# Fitting a minibinder to flagellar operon protein TIGR03826

A lone tryptophan stands out in the site studied here, on flagellar operon protein TIGR03826 from Coriobacteriales. It lies on a helix with several charged side chains, and neighboring strands, loops and helical surface complete the site. The sequence used may be one domain of the protein.

Target sequence: MTRADSGRRHKWWRESELAYIRERAGKVPAREIRKALRVSREQLKGAVRWMRARGEDVDLRCFRPKTLVCPSCGMARALFGSEGVCEPCRLARRLADTEAEIAGLLPLLSAADRATYERTEAKRETRCDPMPASPRTAGMTAYERARAEERHDIAMERWQAARLKRLLKAAQKRKERVSKKVRGSR

The starting design is a 66-residue minibinder that meets the target through its first and third helices.

Starting sequence: MESFMEAWQRHRPELIEIFRRRGSPRFRELLERLKEKIRRDPRVSPEDVQLLEPYVDAWVRIRLRR

Predicted starting complex, target first:
């Protein structure tokens, strides 16, 4: 008889101790749980492994997101400019400014050129890639779900930035064309 | 017609208020009513409506800590 061969069960766990682990796992560093329960790293890992084998959703890993919440749009973002707003918000501002400049130029066009602009703009279609699909998180631990959700947040940021860059490029080209027609109609 | 970001910013205050009531049993009902309001918004293109609904869901998810 060699219980030493299993090595996995050096400690008898009280239900109160397991409840403590369940409550704090993933919310505080594992080292703090070990200190509070006066257990080794391997003892704590063993308890969590044992609870997971019984179907409990326990994970010692603390997810620390790299993203921050943008104060302007409220979304989780990775890329911020010097003004403290995310890249999509910065691009949206530039697009709005460009469109305002166009709007200021339109009254300076002849009636014919303005009608042409309106006709062309009515036909224009903006193509964009599909919005990233939400992650499928069924069966994931809390840590795995948090990682998948952060990857999705970053994908959404990239998607929106790409869409806005396309719209901004198109708006800048429109502004150039309108500006040329204003100068040529004088 | 509003841009996507203008529409988002216009509807976001109501979303914030709904979220303050997330402990209420009516939270999901209020959230769905906001999505219905967005679907019927004449100032938002049909394409942007389809994009705004996932934005609402993502905003809520970020704050519920997943």

Every structure and binding outcome below comes from prediction, and none has been measured. Each mutant is made from the best design so far and compared with it.

## Helix 3 and the acidic patch

Binder R61, on helix 3, lies against target E149 and forms a salt bridge with target D153. What happens when R61E reverses its charge?

Predicted binding is sharply reduced. The glutamate finds no lasting partner, and binder R12 loses its hydrogen bond to the backbone of target C73. Repulsion from the two target acids is the likely cause, and R61 stays.

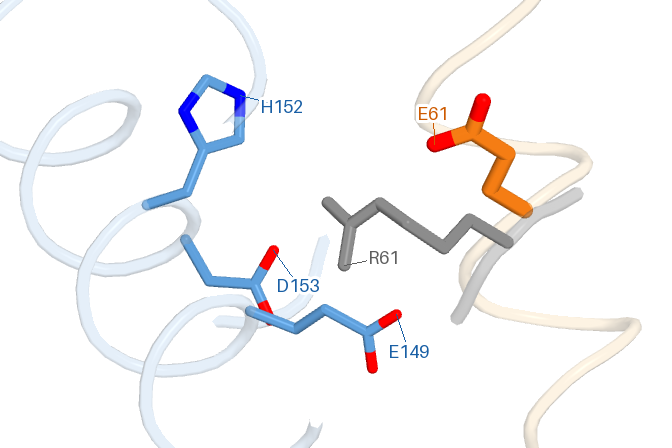
R61E beside target E149, H152 and D153, with the old side chain in gray, the new one in orange and target residues in blue. Each close-up shows one of several predicted models, with close polar atoms joined by dashes; the discussion ignores those that don't recur across predictions.

Next door, binder I62 rests on the target's strand residues M75 and A76. How does the polar replacement I62Q fare?

It is predicted to improve binding and is carried forward. The glutamine touches target A76 and D153, hydrogen bonding to the backbone of the first and the side chain of the second. Nearby contacts rearrange, and binder R61 loses its salt bridge. Linking the target's strand and helix through one amide probably outweighs that cost.

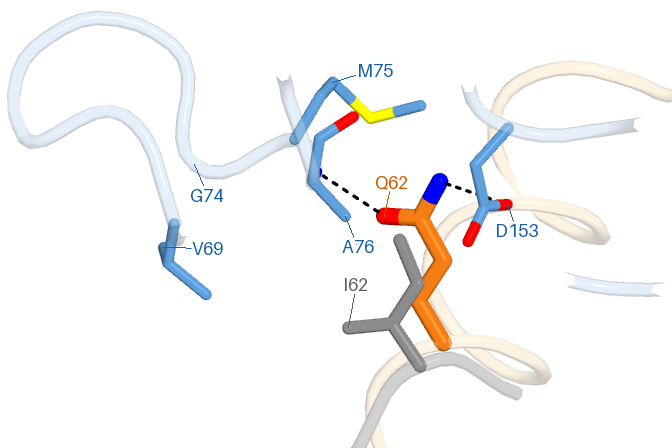
I62Q with target V69, G74, M75, A76 and D153.

## The target's loop and strand

On helix 1, binder Q9 hydrogen bonds to the backbone of target S72. What does Q9L do there?

The predicted loss is large. The mutant cannot be placed reliably on the target, so its contacts are unknown. A nonpolar side chain may be ill suited to this spot beside the loop's polar backbone. Q9 is kept.

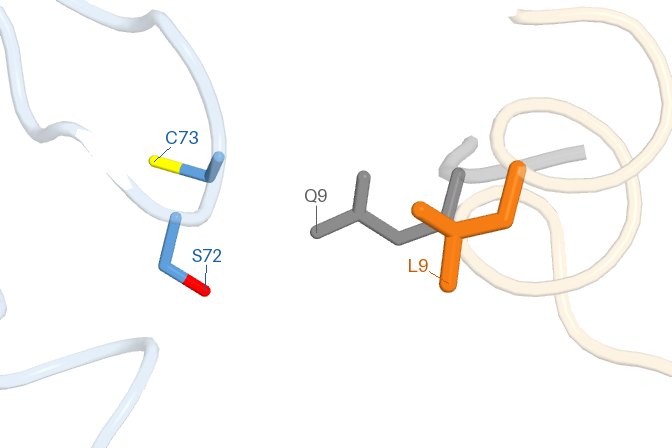
Q9L, laid onto the earlier design's pose, with target S72 and C73.

Binder R63, on helix 3, touches target V69 and hydrogen bonds to the backbone of target G74. What follows from R63Y?

This replacement is predicted to destabilize the complex severely and is dropped. No trustworthy arrangement of the two chains emerges, so poor accommodation of the rigid ring is only a guess at the cause.

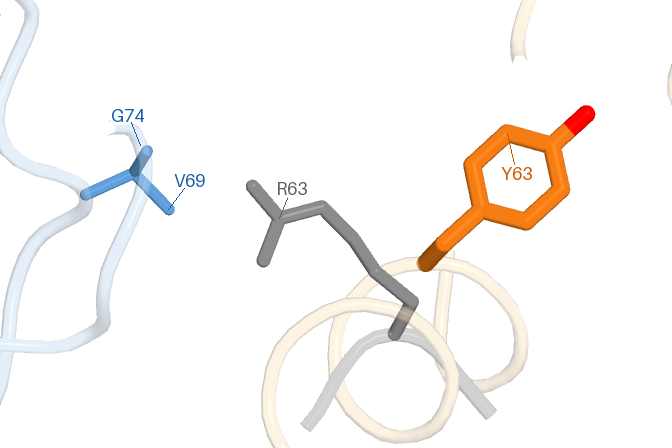
R63Y near target V69 and G74.

Binder Q62 now links target A76 and D153. How does Q62L, a return to a hydrocarbon side chain, compare?

It is predicted to impair binding greatly, so Q62 remains. Leucine sits on target M75 and A76 much as isoleucine does, but can form neither of glutamine's hydrogen bonds. That limited packing apparently cannot make up for them.

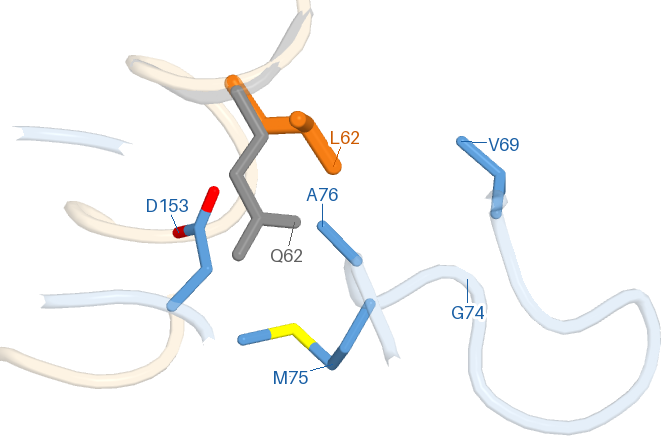
Q62L among target V69, G74, M75, A76 and D153.

## The target's helical face and the adjoining loop

Binder P54 sits within helix 3, against target M131. What does the much larger side chain of P54Y bring?

The result is a predicted gain, and the best design so far now carries both I62Q and P54Y. The tyrosine lies against target H152 and M156 and hydrogen bonds to D153, while binder Q50 takes over the contact with M131. The ring probably covers surface that proline cannot reach, and removing proline may also steady the helix.

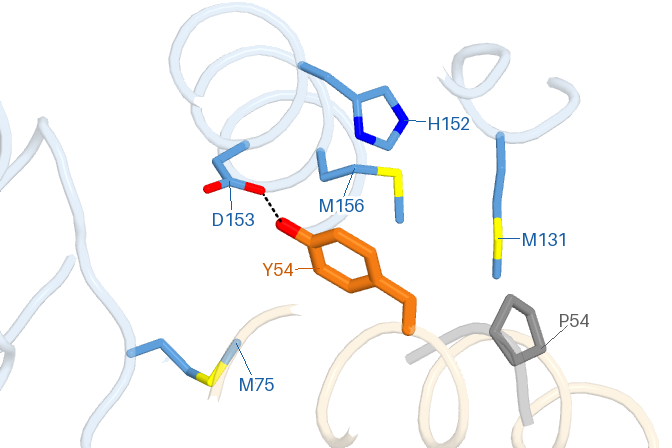
P54Y with target M75, M131, H152, D153 and M156.

Binder W8, on helix 1, donates a hydrogen bond to the backbone of target C73 and leans on target M75. What is the effect of W8I?

Predicted binding is reduced, and W8 is retained. Isoleucine makes no persistent contact, and binder Y55 loses its hydrogen bonds to target R77 and Q160. The new side chain has no donor and is probably too short to reach the loop.

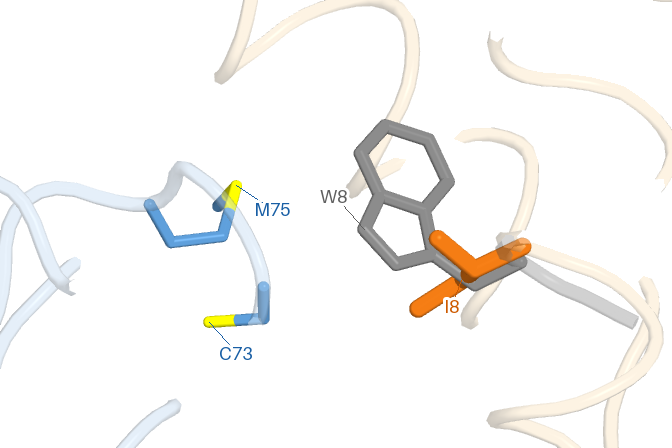
W8I beside target C73 and M75.

Binder E47, on helix 3, only grazes target R163 in the best design so far. Does shortening it with E47D matter?

Predicted binding is essentially unchanged, and the replacement is not adopted. Aspartate brushes R163 just as lightly. Binder D48 is the likelier partner for that arginine, which would leave little depending on the length of this acid.

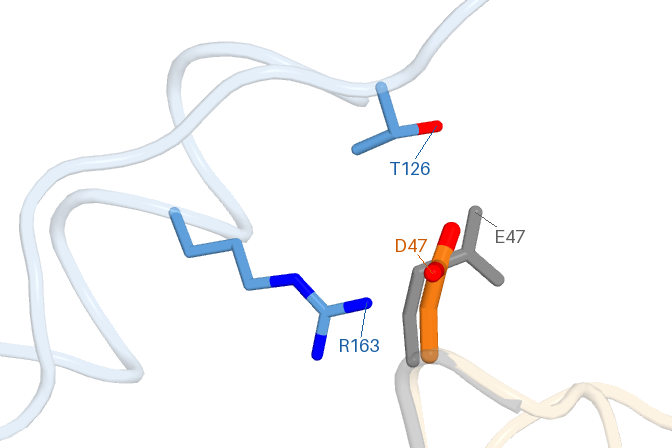
E47D with target T126 and R163.

Binder Q9 still hydrogen bonds to the backbone of target S72. What if Q9R puts a long, charged side chain there?

There is no clear predicted gain or loss, so Q9 stays. Arginine holds no steady contact with the target, which suggests the S72 bond is dispensable in this design. Leucine's poor showing may therefore reflect its nonpolar character, although that mutant also lacks P54Y.

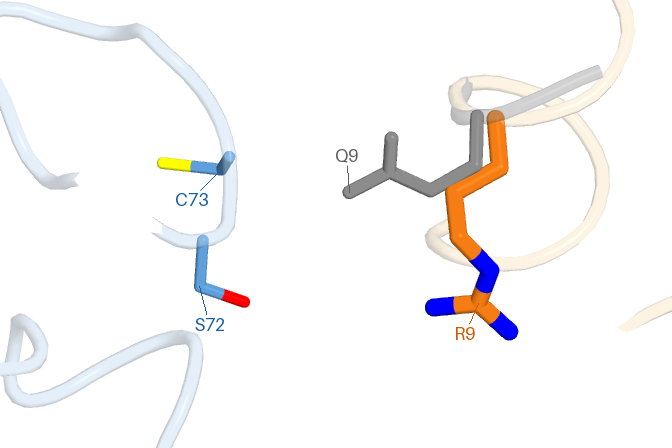
Q9R near target S72 and C73.

Binder Y54 covers target H152 and M156, and its hydroxyl bonds to target D153. What happens when Y54F removes the hydroxyl?

The complex is predicted to be about equally stable, and Y54 is kept. Phenylalanine preserves both packing contacts, while binder R66, at the chain's end, picks up target P65 and T67. The ring thus seems to supply most of the advantage over proline.

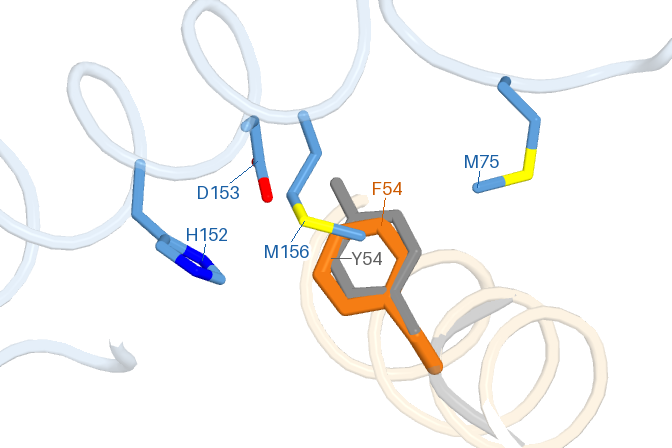
Y54F with target M75, H152, D153 and M156.

One turn along helix 3, binder A58 just reaches target M75 and D153. What does adding a hydroxyl through A58S do?

Predicted binding hardly moves, and alanine stays. Serine hydrogen bonds to target D153, but binder Q62 loses its bond to the backbone of target A76. The two changes may simply cancel.

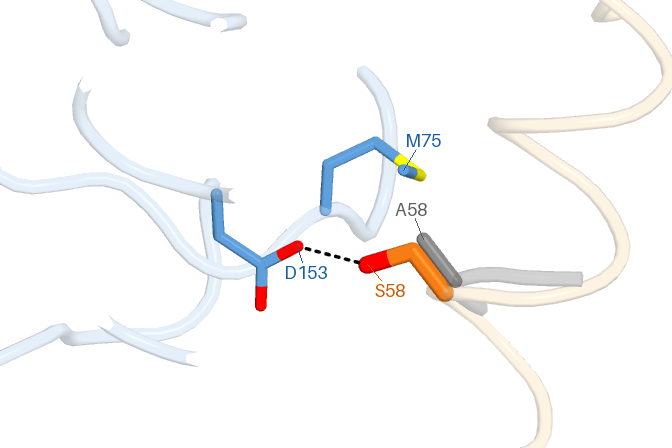
A58S beside target M75 and D153.

## Backbone contacts around the loop cysteine

Binder W8 bonds to the backbone of target C73 and touches target M75. How does a different aromatic, in W8Y, compare?

This mutant leaves predicted binding about level and is not carried forward. Tyrosine bonds to the same backbone and settles against C73 itself. Taken with W8I, this suggests that the position favors a ring long enough to deliver a hydrogen bond donor to the loop.

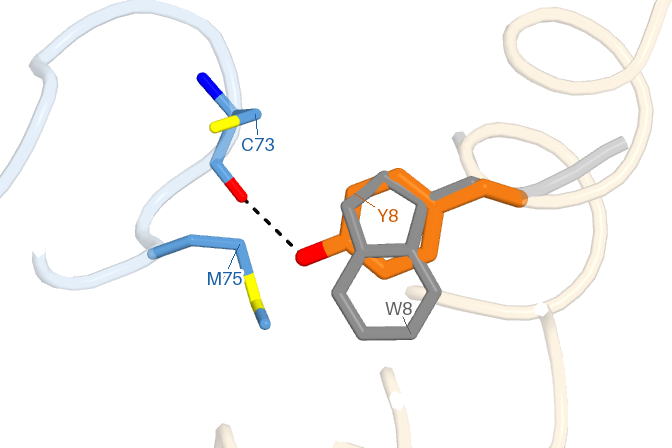
W8Y with target C73 and M75.

Binder R12, also on helix 1, hydrogen bonds to the backbone of target S72 and lies along C73. What comes of R12P?

A large predicted loss follows, and R12 is retained. Proline has no stable contact, the binder shifts on the target, and binder M5 leaves target P88, C89 and A92. Proline lacks the backbone NH that a helix relies on, so it probably distorts helix 1 as well as removing arginine's contacts.

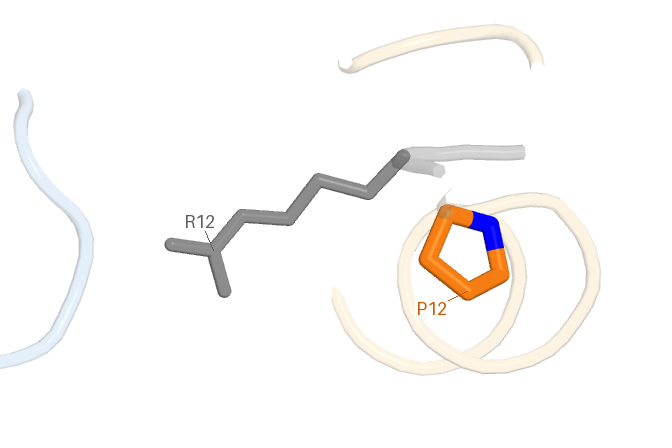
R12P, with the old binder laid onto the mutant's pose.

Binder R63 hydrogen bonds to the backbone of target G74. How does the charge reversal R63E turn out?

Predicted binding is about the same, and R63 stays. Glutamate makes no sustained contact, while binder Q62 trades its bond to target D153 for one to the G74 backbone, perhaps compensating. Arginine seems unnecessary here, so the R63Y result more likely reflects the ring itself or the absence of P54Y in that mutant.

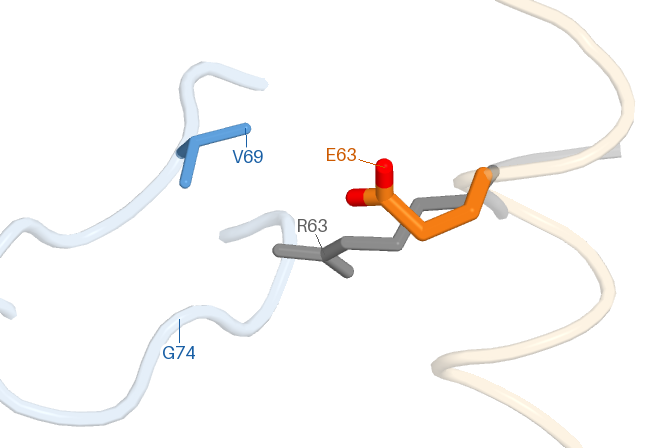
R63E near target V69 and G74.

## The acidic patch and the nonpolar surfaces around it

Binder A58 has only glancing contact with target M75 and D153. What happens when A58R places a positive charge by the target's acids?

It is predicted to impair binding and is set aside. Arginine does form salt bridges with target E149 and D153, but binder Y54 moves its hydrogen bond from D153 to H152, and binder L51 and M5 lose target Q160 and P88, respectively. The contacts alone do not settle the cause, though the added bulk may disturb the wider fit.

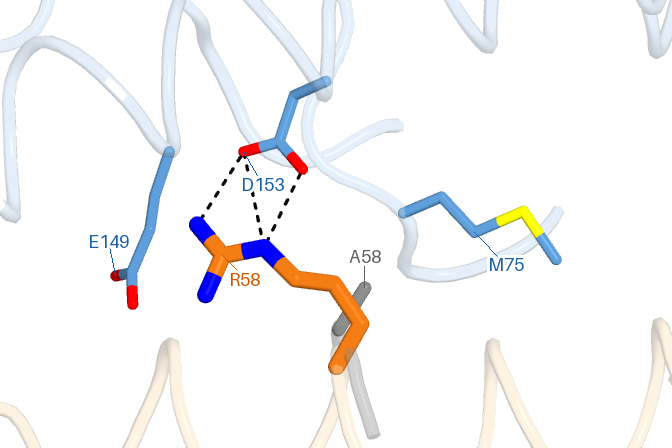
A58R with target M75, E149 and D153.

Binder M5, on helix 1, nestles against target P88, C89 and A92. What does the shorter, branched side chain of M5L change?

No real change in binding is predicted, so methionine remains. Leucine keeps C89 and A92 but no longer reaches P88. Nonpolar cover of those two residues appears to be enough.

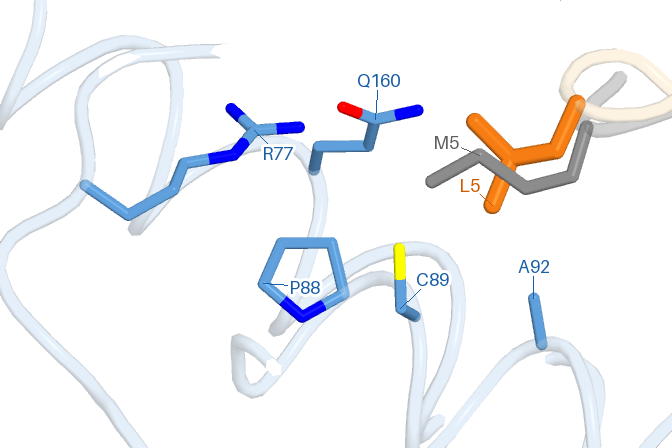
M5L among target R77, P88, C89, A92 and Q160.

Binder Q62 rests on target A76 and hydrogen bonds to its backbone and to target D153. How does Q62F fare?

Predicted binding holds roughly steady, and glutamine is kept. Phenylalanine gives up both hydrogen bonds but spreads across target P65, V69 and A76. This broader packing, which neither isoleucine nor leucine achieves, may repay the lost bonds.

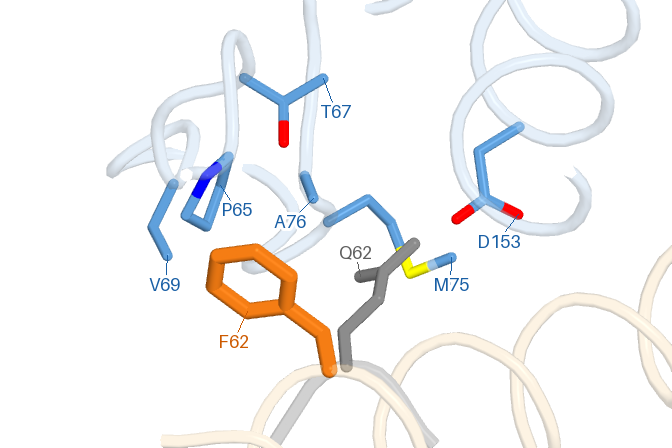
Q62F with target P65, T67, V69, M75, A76 and D153.

Binder L51, on helix 3, meets the site's tryptophan, target W159, along with M131 and Q160. What does the ring of L51F do here?

It is predicted neither to stabilize nor to destabilize the complex appreciably, and L51 stays. Phenylalanine keeps all three contacts and adds target M156, while binder M5 loses target P88 and C89. Packing gained in one place may be offset in another.

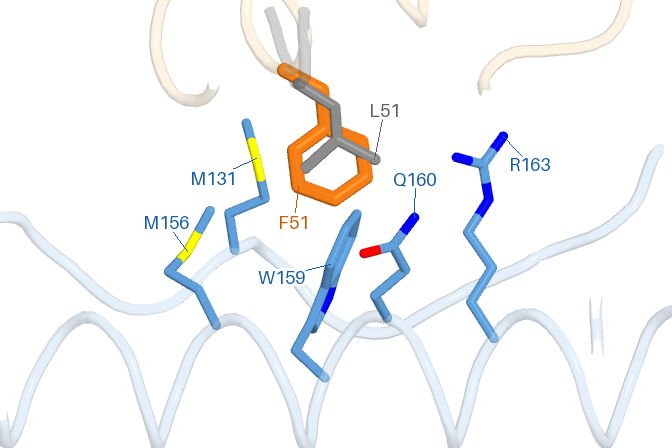
L51F with target M131, M156, W159, Q160 and R163.

## The whole interface

The highest-ranked design of the series carries I62Q and P54Y. Its predicted binding is greatly improved over the start, and its interface is modelled with confidence.

Final sequence: MESFMEAWQRHRPELIEIFRRRGSPRFRELLERLKEKIRRDPRVSPEDVQLLEYYVDAWVRQRLRR

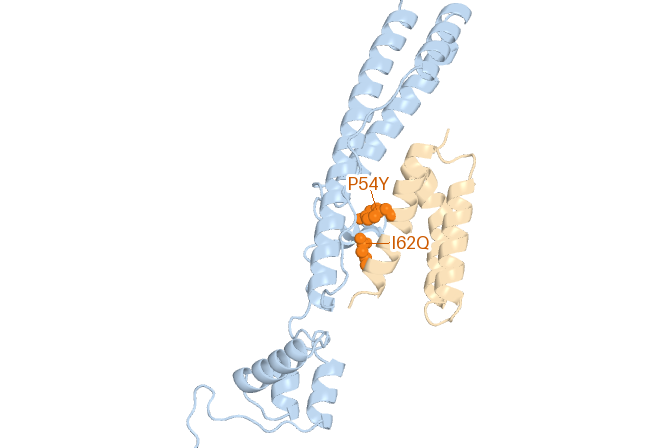
The final complex, with the target in pale blue, the binder in pale orange and the side chains from P54Y and I62Q as orange spheres.

On binder helix 3, the predictions favor an aromatic ring at position 54, tyrosine or phenylalanine, over target H152 and M156. Position 62 suits either a glutamine that links target A76 and D153 or a phenylalanine that reaches target P65 and V69. Position 61 prefers arginine to glutamate beside target E149 and D153, position 58 does best when small, and position 51 takes leucine or phenylalanine against target W159. Binder D48, Y55 and W59 also contact the target, but no mutant tests them.

On helix 1, the predictions favor an aromatic hydrogen bond donor at position 8 for the backbone of target C73, a polar side chain at 9, and arginine at 12 along the same loop. Methionine or leucine serves at position 5, against target C89 and A92.

The predictions weigh against proline at binder positions 12 and 54, glutamate at 61, isoleucine at 8, leucine at 9, either of those two at 62, and tyrosine at 63. They also disfavor arginine at 58 despite its salt bridges, so a new contact is best judged together with what it displaces.